The target was ribosomal silencing factor RsfS: MAGVSGDTELIKNMIVSIIDQNKGHDIVTFDVQNKTIIAKYMIIASGDSSRHVKALAEHVIKSLKPHDKADVEGMDEGNWVIVNFQGIMVHIFRPEVREYYKIEELWN

The starting binder was a nanobody, numbered sequentially along its chain: QVQLQESGGGLVQAGGSLRLSCAASGNIDSFNDMGWYRQAPGKEREFVAGILIFITIYADSVKGRFTISRDNAKNTVYLQMNSLKPEDTAVYYCAAAAKSRNERYWGQGTQVTVSS

Predicted starting complex, target first:
Amino acid sequence: MAGVSGDTELIKNMIVSIIDQNKGHDIVTFDVQNKTIIAKYMIIASGDSSRHVKALAEHVIKSLKPHDKADVEGMDEGNWVIVNFQGIMVHIFRPEVREYYKIEELWN
Amino acid sequence: QVQLQESGGGLVQAGGSLRLSCAASGNIDSFNDMGWYRQAPGKEREFVAGILIFITIYADSVKGRFTISRDNAKNTVYLQMNSLKPEDTAVYYCAAAAKSRNERYWGQGTQVTVSS
Repeated sequence: MAGVSGDTELIKNMIVSIIDQNKGHDIVTFDVQNKTIIAKYMIIASGDSSRHVKALAEHVIKSLKPHDKADVEGMDEGNWVIVNFQGIMVHIFRPEVREYYKIEELWN
Repeated sequence: QVQLQESGGGLVQAGGSLRLSCAASGNIDSFNDMGWYRQAPGKEREFVAGILIFITIYADSVKGRFTISRDNAKNTVYLQMNSLKPEDTAVYYCAAAAKSRNERYWGQGTQVTVSS
């Protein structure tokens, strides 16, 4: 068991697992701590539909409740939901919206 | 060499407003984003607000009360803080990052104190 390493990395790994278990796909993770000021980690994933994107976001938010409250944007439409938690920024997209914005190319 | 210079901190009563500024100078052409973090005594430094290209992001605790903006001509970012609460008391740090350099840059911090 990791003794003193950051809880942030453990929570990031939990979020990835939740998305994967609930059939989110094309999941990528970036360590962006030194590339942007808005996050330490960025997780980007796709859902099959607006309903699936919202469901994925809801699972993530629910998993974070025991720790603290997450910041959420875009839930009403479900085309691009952003969940922010303690330096972890989760982007859940419909695939065509993800392709349009290409946000992960900022980190290559 | 990059330098970030904060200004606008101070003492204000609860319910009041302050506007923070951060001017960037030096080799700044490669910045992806700019924003603000804060650190209260005995706590870890926490994110407040940031601008990345077309995205503005706020911590939930400040959403609706704080507004971040950027003047690219002056290489300056602003944080308008309204409806201030004692819980907003902290040292506020300007932050910037450049993808091409894999580095974060920090200002020296400016104290904001909100009295009840």

The site comprised a target loop from Asn34 to Ile38, strands bearing Trp80 and Met89, and a helical patch including Tyr101, Leu106 and Trp107. All structures and binding effects described here were computed from modelled interfaces, and none was measured.

## Design 1: Asn32→Trp

Binder Asn32, in CDR1, hydrogen-bonded to the backbone of target Lys35. Replacing it with Trp was predicted to be damaging, and the starting design was kept. No reliable pose emerged, perhaps because the indole was too bulky.

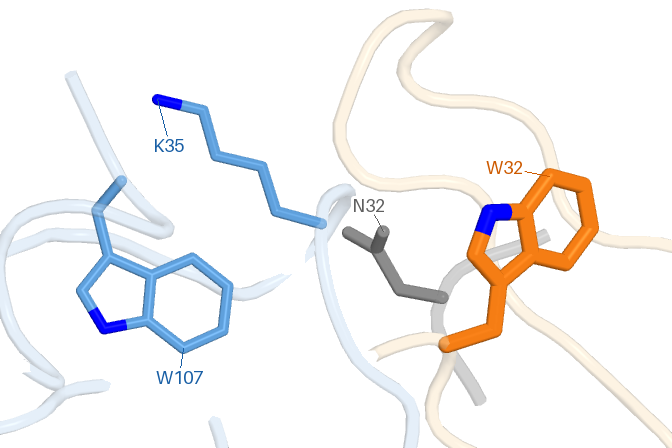
Asn32→Trp near target Lys35 and Trp107, with the old side chain gray, the new one orange and target residues blue. In every panel, a dashed line is a polar contact in that particular model; the text counts only contacts that most of the models share.

## Design 2: Asn32→Leu, Ile53→Met

The same Asn32 became Leu, while CDR2 Ile53, which lay against target Leu106, became Met. The pair was computed to be favorable and was carried forward. Met53 still met Leu106, Leu32 found no stable partner, and binder Asp33 lost its packing on target Ile37. Binder Asp60 gained a salt bridge to target Lys69, suggesting a shifted pose, but neither edit could be credited alone.

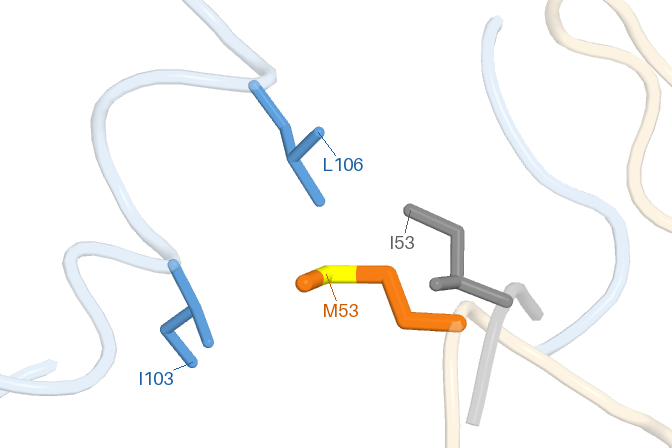
Ile53→Met beside target Ile103 and Leu106.

## Design 3: Gly50→Ser, Ile55→Leu

In CDR2, Gly50 grazed target Ile37 and Ile38, and Ile55 rested on target Trp80. Relative to the best design so far, these edits were predicted to be damaging and were dropped. Ser50 pressed on Ile37 and Leu55 retained Trp80, but the salt bridge to target Lys69 disappeared. A hydroxyl may have suited this nonpolar surface poorly.

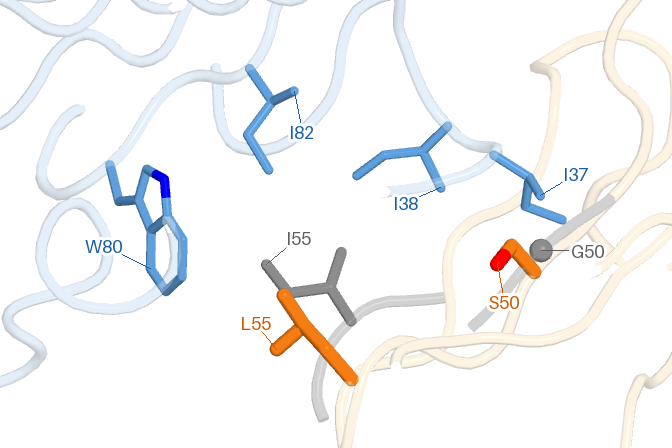
Ile55→Leu and Gly50→Ser with target Ile37, Ile38, Trp80 and Ile82.

## Design 4: Asp33→Gly, Tyr58→Trp, Arg104→Val

Binder Asp33 hydrogen-bonded to target Thr36 and the Ile37 backbone, and Tyr58 brushed target Asp71. In CDR3, Arg104 lay on Ile37 and bonded to the backbone of target Gln33, Thr36 and Ala39. The combination was computed to be highly unfavorable and was discarded. No dependable pose remained, plausibly because both polar anchors on the loop were removed together.

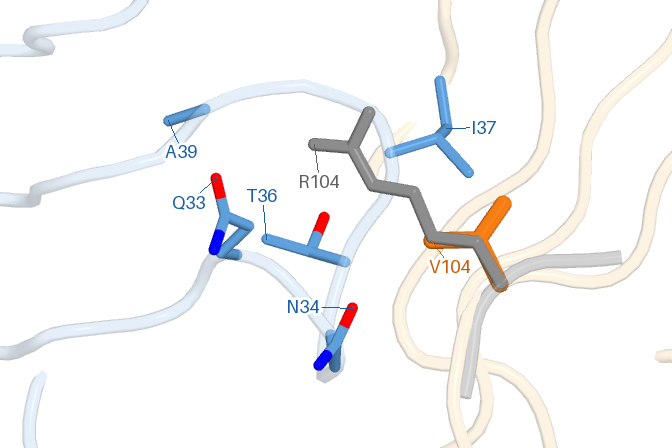
Arg104→Val laid onto the earlier pose, near target Gln33, Thr36, Ile37 and Ala39.

## Design 5: Ile57→Thr, Arg101→Glu, Arg104→Phe

Binder Ile57 contacted target Met89, Arg101 had no stable partner, and Arg104 held the loop backbone. Together the edits were predicted to be advantageous, giving a new best design so far. Phe104 spread over target Asn34, Thr36 and Ile37, Thr57 met Ile38, and Glu101 grazed Asn34. Binder Ile55 took over Met89, while Tyr37 lost a hydrogen bond and Phe47 and Met53 lost packing. An aromatic cover on the loop may have offset these losses, although its effect was not isolated.

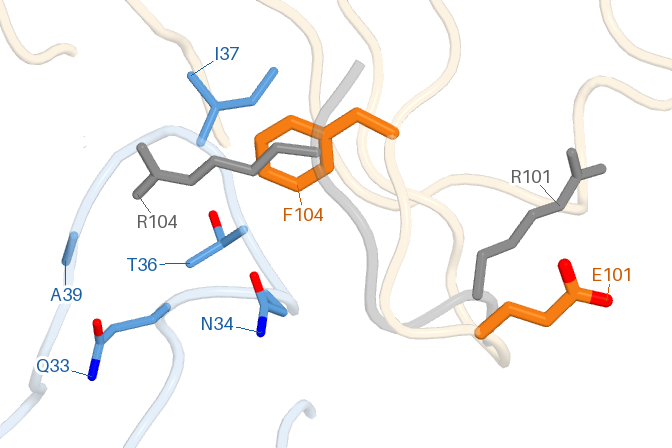
Arg104→Phe and Arg101→Glu by target Asn34, Thr36 and Ile37.

## Design 6: Ala95→Phe, Ala96→Leu, Phe104→Met

CDR3 Ala95 and Ala96 only skimmed target Ile37, whereas Phe104 covered the loop. This set was predicted to be severely damaging and was not kept. Phe95 reached Ile37 and Met53 regained target Leu106, but neither Leu96 nor Met104 held a contact. Losing the ring at 104, or crowding the base of CDR3, could have been responsible.

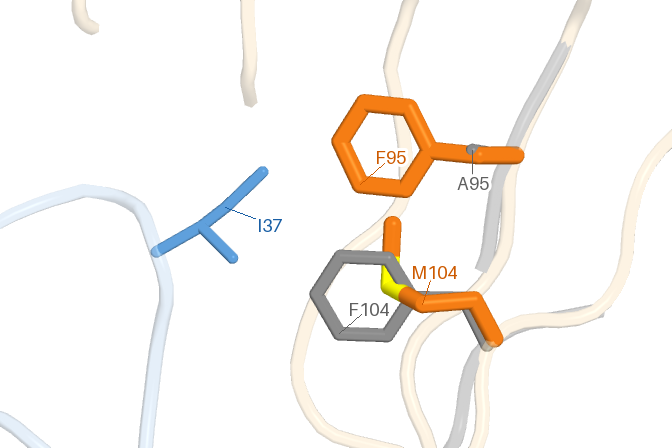
Phe104→Met and Ala95→Phe near target Ile37, with the old binder laid onto the new pose.

## Design 7: Asp33→Ala, Met34→Ile, Gly35→Ala, Ala95→Ser

Binder Asp33 bonded to target Thr36 and Ile37, while binder Met34, Gly35 and Ala95 lay at the edge of Ile37. Computed to be strongly unfavorable, these edits were set aside. The pose became uncertain, possibly through lost hydrogen bonds or added bulk at 35.

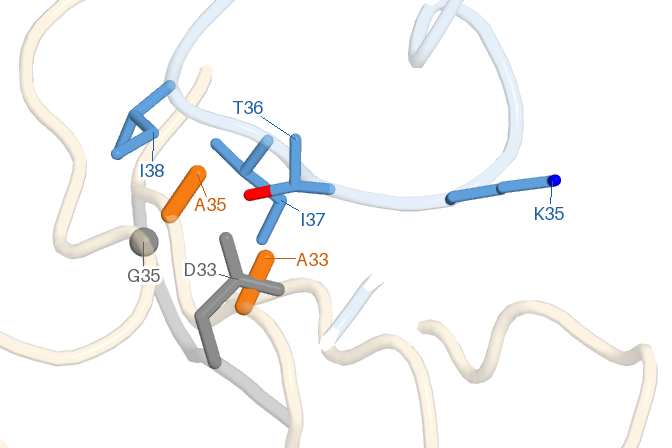
Asp33→Ala and Gly35→Ala laid onto the earlier pose, along target Lys35 to Ile38.

## Design 8: Ile28→Thr, Asp29→Ser

Neither CDR1 residue touched the target consistently. The edits were predicted to be tolerated, without gain, and were not adopted. Thr28 and Ser29 likewise stayed clear of the interface.

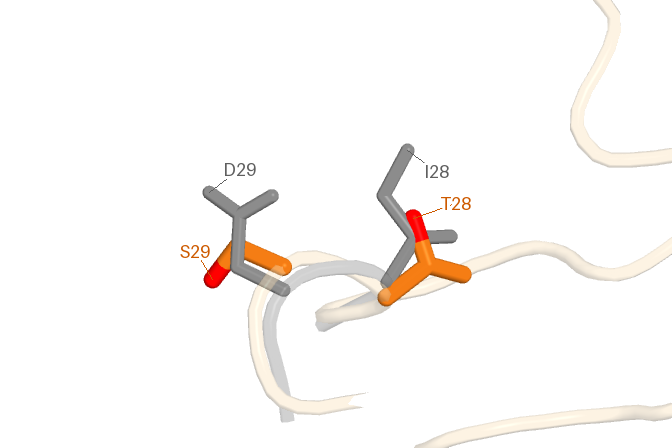
Ile28→Thr and Asp29→Ser, with no target residue close enough to draw.

## Design 9: Thr57→Ser

Binder Thr57 sat against target Ile38. Removing its methyl group was computed to be neutral, so Thr stayed. Ser57 kept the contact and hydrogen-bonded to the Ile38 backbone, which perhaps just balanced its smaller surface.

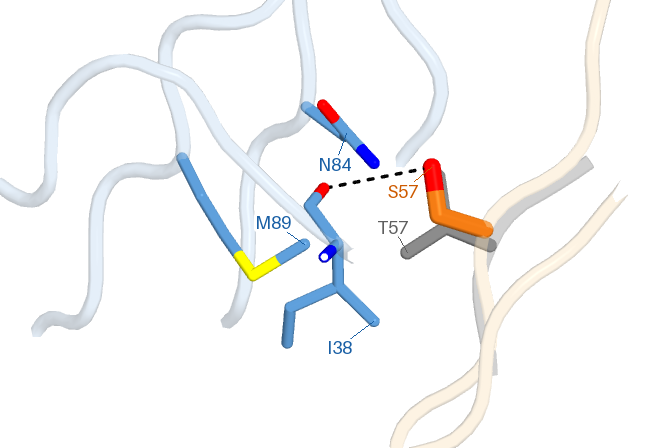
Thr57→Ser near target Ile38, Asn84 and Met89.

## Design 10: Phe31→Ile

Phe31, in CDR1, had no steady partner on the target. Ile here was predicted to be advantageous and entered the best design so far. It made no lasting contact either, so the contacts did not explain the gain.

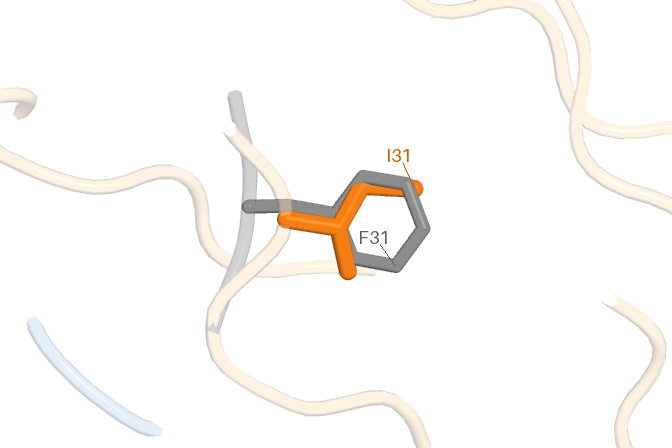
Phe31→Ile, with no target residue close enough to draw.

## Design 11: Met53→Arg

Binder Met53 now only brushed target Leu106. Arg was predicted to be tolerated but no better, and Met was retained. The new side chain packed against Leu106, presumably through its aliphatic stem.

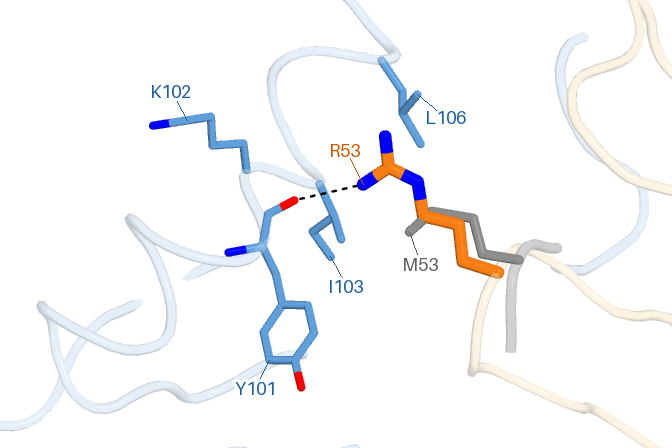
Met53→Arg beside target Tyr101, Ile103 and Leu106.

## Design 12: Ala96→Pro

CDR3 Ala96 made glancing contact with target Ile37. Proline was computed to be highly unfavorable and was rejected. No credible pose was found; the ring, which restricts the backbone and removes its amide hydrogen, may have distorted the base of CDR3.

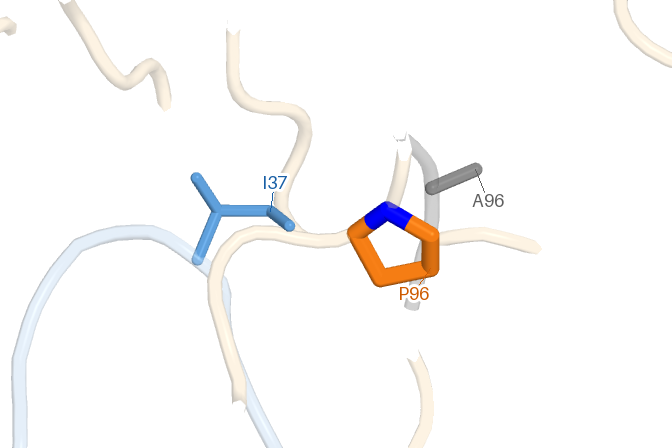
Ala96→Pro laid onto the earlier pose, near target Ile37.

## Design 13: Asp33→Leu, Leu52→Tyr

Binder Asp33 anchored the target loop, and Leu52 nestled among target Ile38, Leu106 and Trp107. Severe damage was predicted, and both original residues stayed. The binder had no settled pose. Leu could not supply the carboxylate's hydrogen bonds, and Tyr may have overfilled the nonpolar hollow.

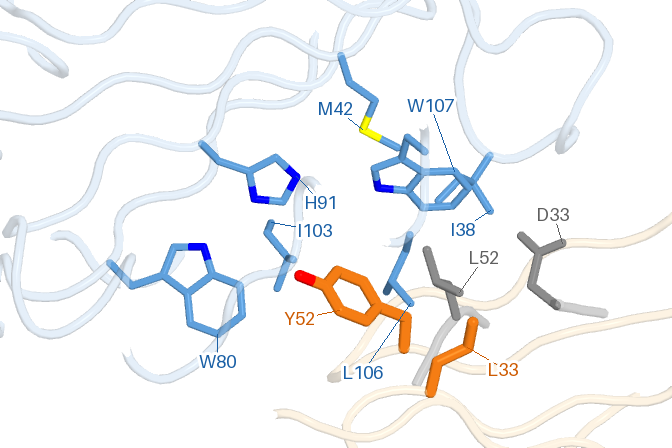
Leu52→Tyr and Asp33→Leu near target Ile38, Leu106 and Trp107.

## Design 14: Ile28→Thr, Asp29→Ser, Met53→Arg, Phe54→Met

Binder Ile28 and Asp29 lacked steady contacts, Met53 grazed target Leu106, and Phe54 lay on target Trp80 and Tyr101. This combination was computed to be favorable and became the best design so far. Arg53 hydrogen-bonded to the Tyr101 backbone and packed on target Ile103 and Leu106, while Thr28, Ser29 and Met54 held no contact. Since the other edits had been neutral earlier, removing the ring at 54 may have let Arg53 settle, though Phe54→Met was never tried alone.

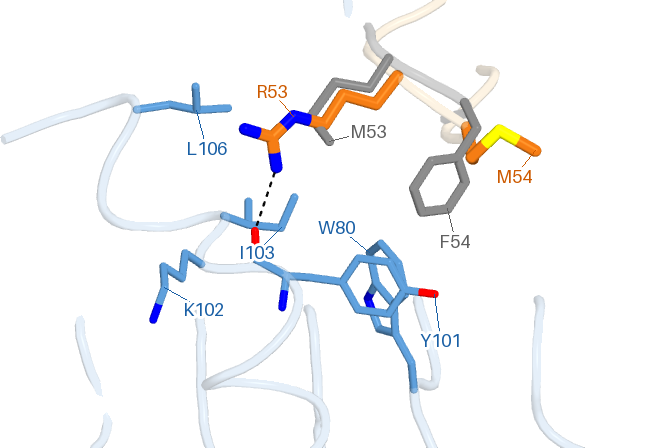
Met53→Arg and Phe54→Met with target Trp80, Tyr101, Ile103 and Leu106.

## Design 15: Ala98→Leu

CDR3 Ala98 had no regular contact with the target. The larger residue was predicted to make little difference and was left out. Leu98 merely skimmed target Lys35, probably burying little surface.

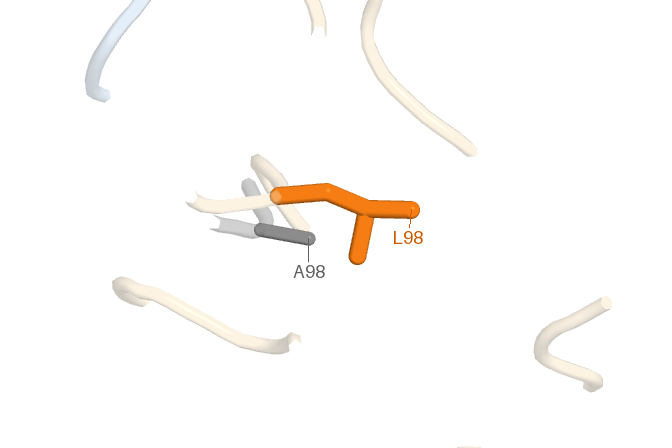
Ala98→Leu, with no target residue close enough to draw.

## Design 16: Gly35→Asn, Gly50→Asp, Phe104→Arg

Both binder glycines bordered target Ile37, Gly50 also bordered Ile38, and Phe104 covered the loop. The edits were predicted to be very damaging and were abandoned. No reliable pose resulted. Because Arg104 had been accommodated in earlier designs, polar bulk at the glycine positions was the likelier cause.

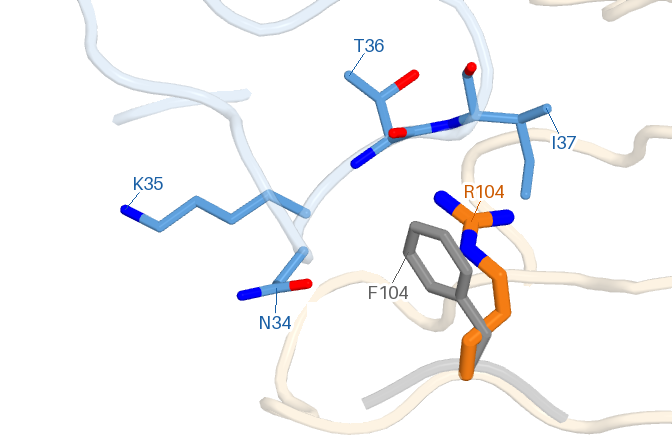
Phe104→Arg laid onto the earlier pose, along target Asn34 to Ile37.

## Design 17: Gly35→Thr

Binder Gly35 lightly touched target Ile37. This single edit was computed to be strongly unfavorable, and Gly was kept. Once more there was no trustworthy pose, as with Ala and Asn here, suggesting that Ile37 needed the space a side chain would occupy.

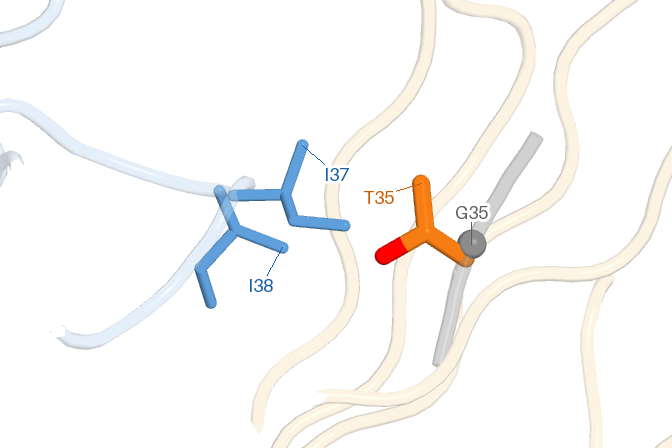
Gly35→Thr beside target Ile37 and Ile38.

## What the target favored

Design 14 was the best overall, with a confidently modelled interface and predicted binding far better than at the start: QVQLQESGGGLVQAGGSLRLSCAASGNTSSILDMGWYRQAPGKEREFVAGILRMITTYADSVKGRFTISRDNAKNTVYLQMNSLKPEDTAVYYCAAAAKSENEFYWGQGTQVTVSS

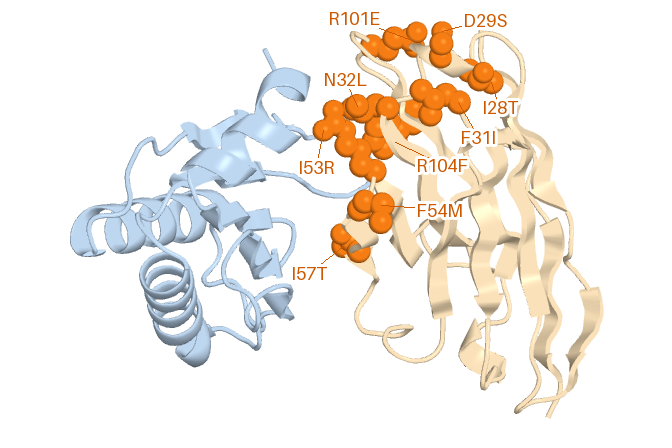
The final complex, with the target pale blue, the binder pale orange and side chains that differ from the start as orange spheres.

The predictions favored a close fit around the target's Asn34–Ile38 loop. Binder Asp33 supplied hydrogen bonds, Phe104 an aromatic cover, and framework Tyr37 and Phe47 further packing on target Ile37. Every design replacing Asp33 was predicted to fare far worse, although each carried other edits.

Beside the loop, the models favored aliphatic side chains: binder Leu32 and Leu52 against target Leu106 and Trp107, and Ile55 against target Ile38, Trp80, Ile82 and Met89. Small polar Thr or Ser served at 57. Arg53, accompanied by Met54, reached the target's Tyr101 backbone, and binder Lys63 paired with target Asp71 at the rim.

The predictions argued most directly against a side chain at binder position 35, Pro at 96 and Trp at 32. From combined edits, they also cautioned against enlarging Gly50, Leu52 or the alanines at 95 and 96.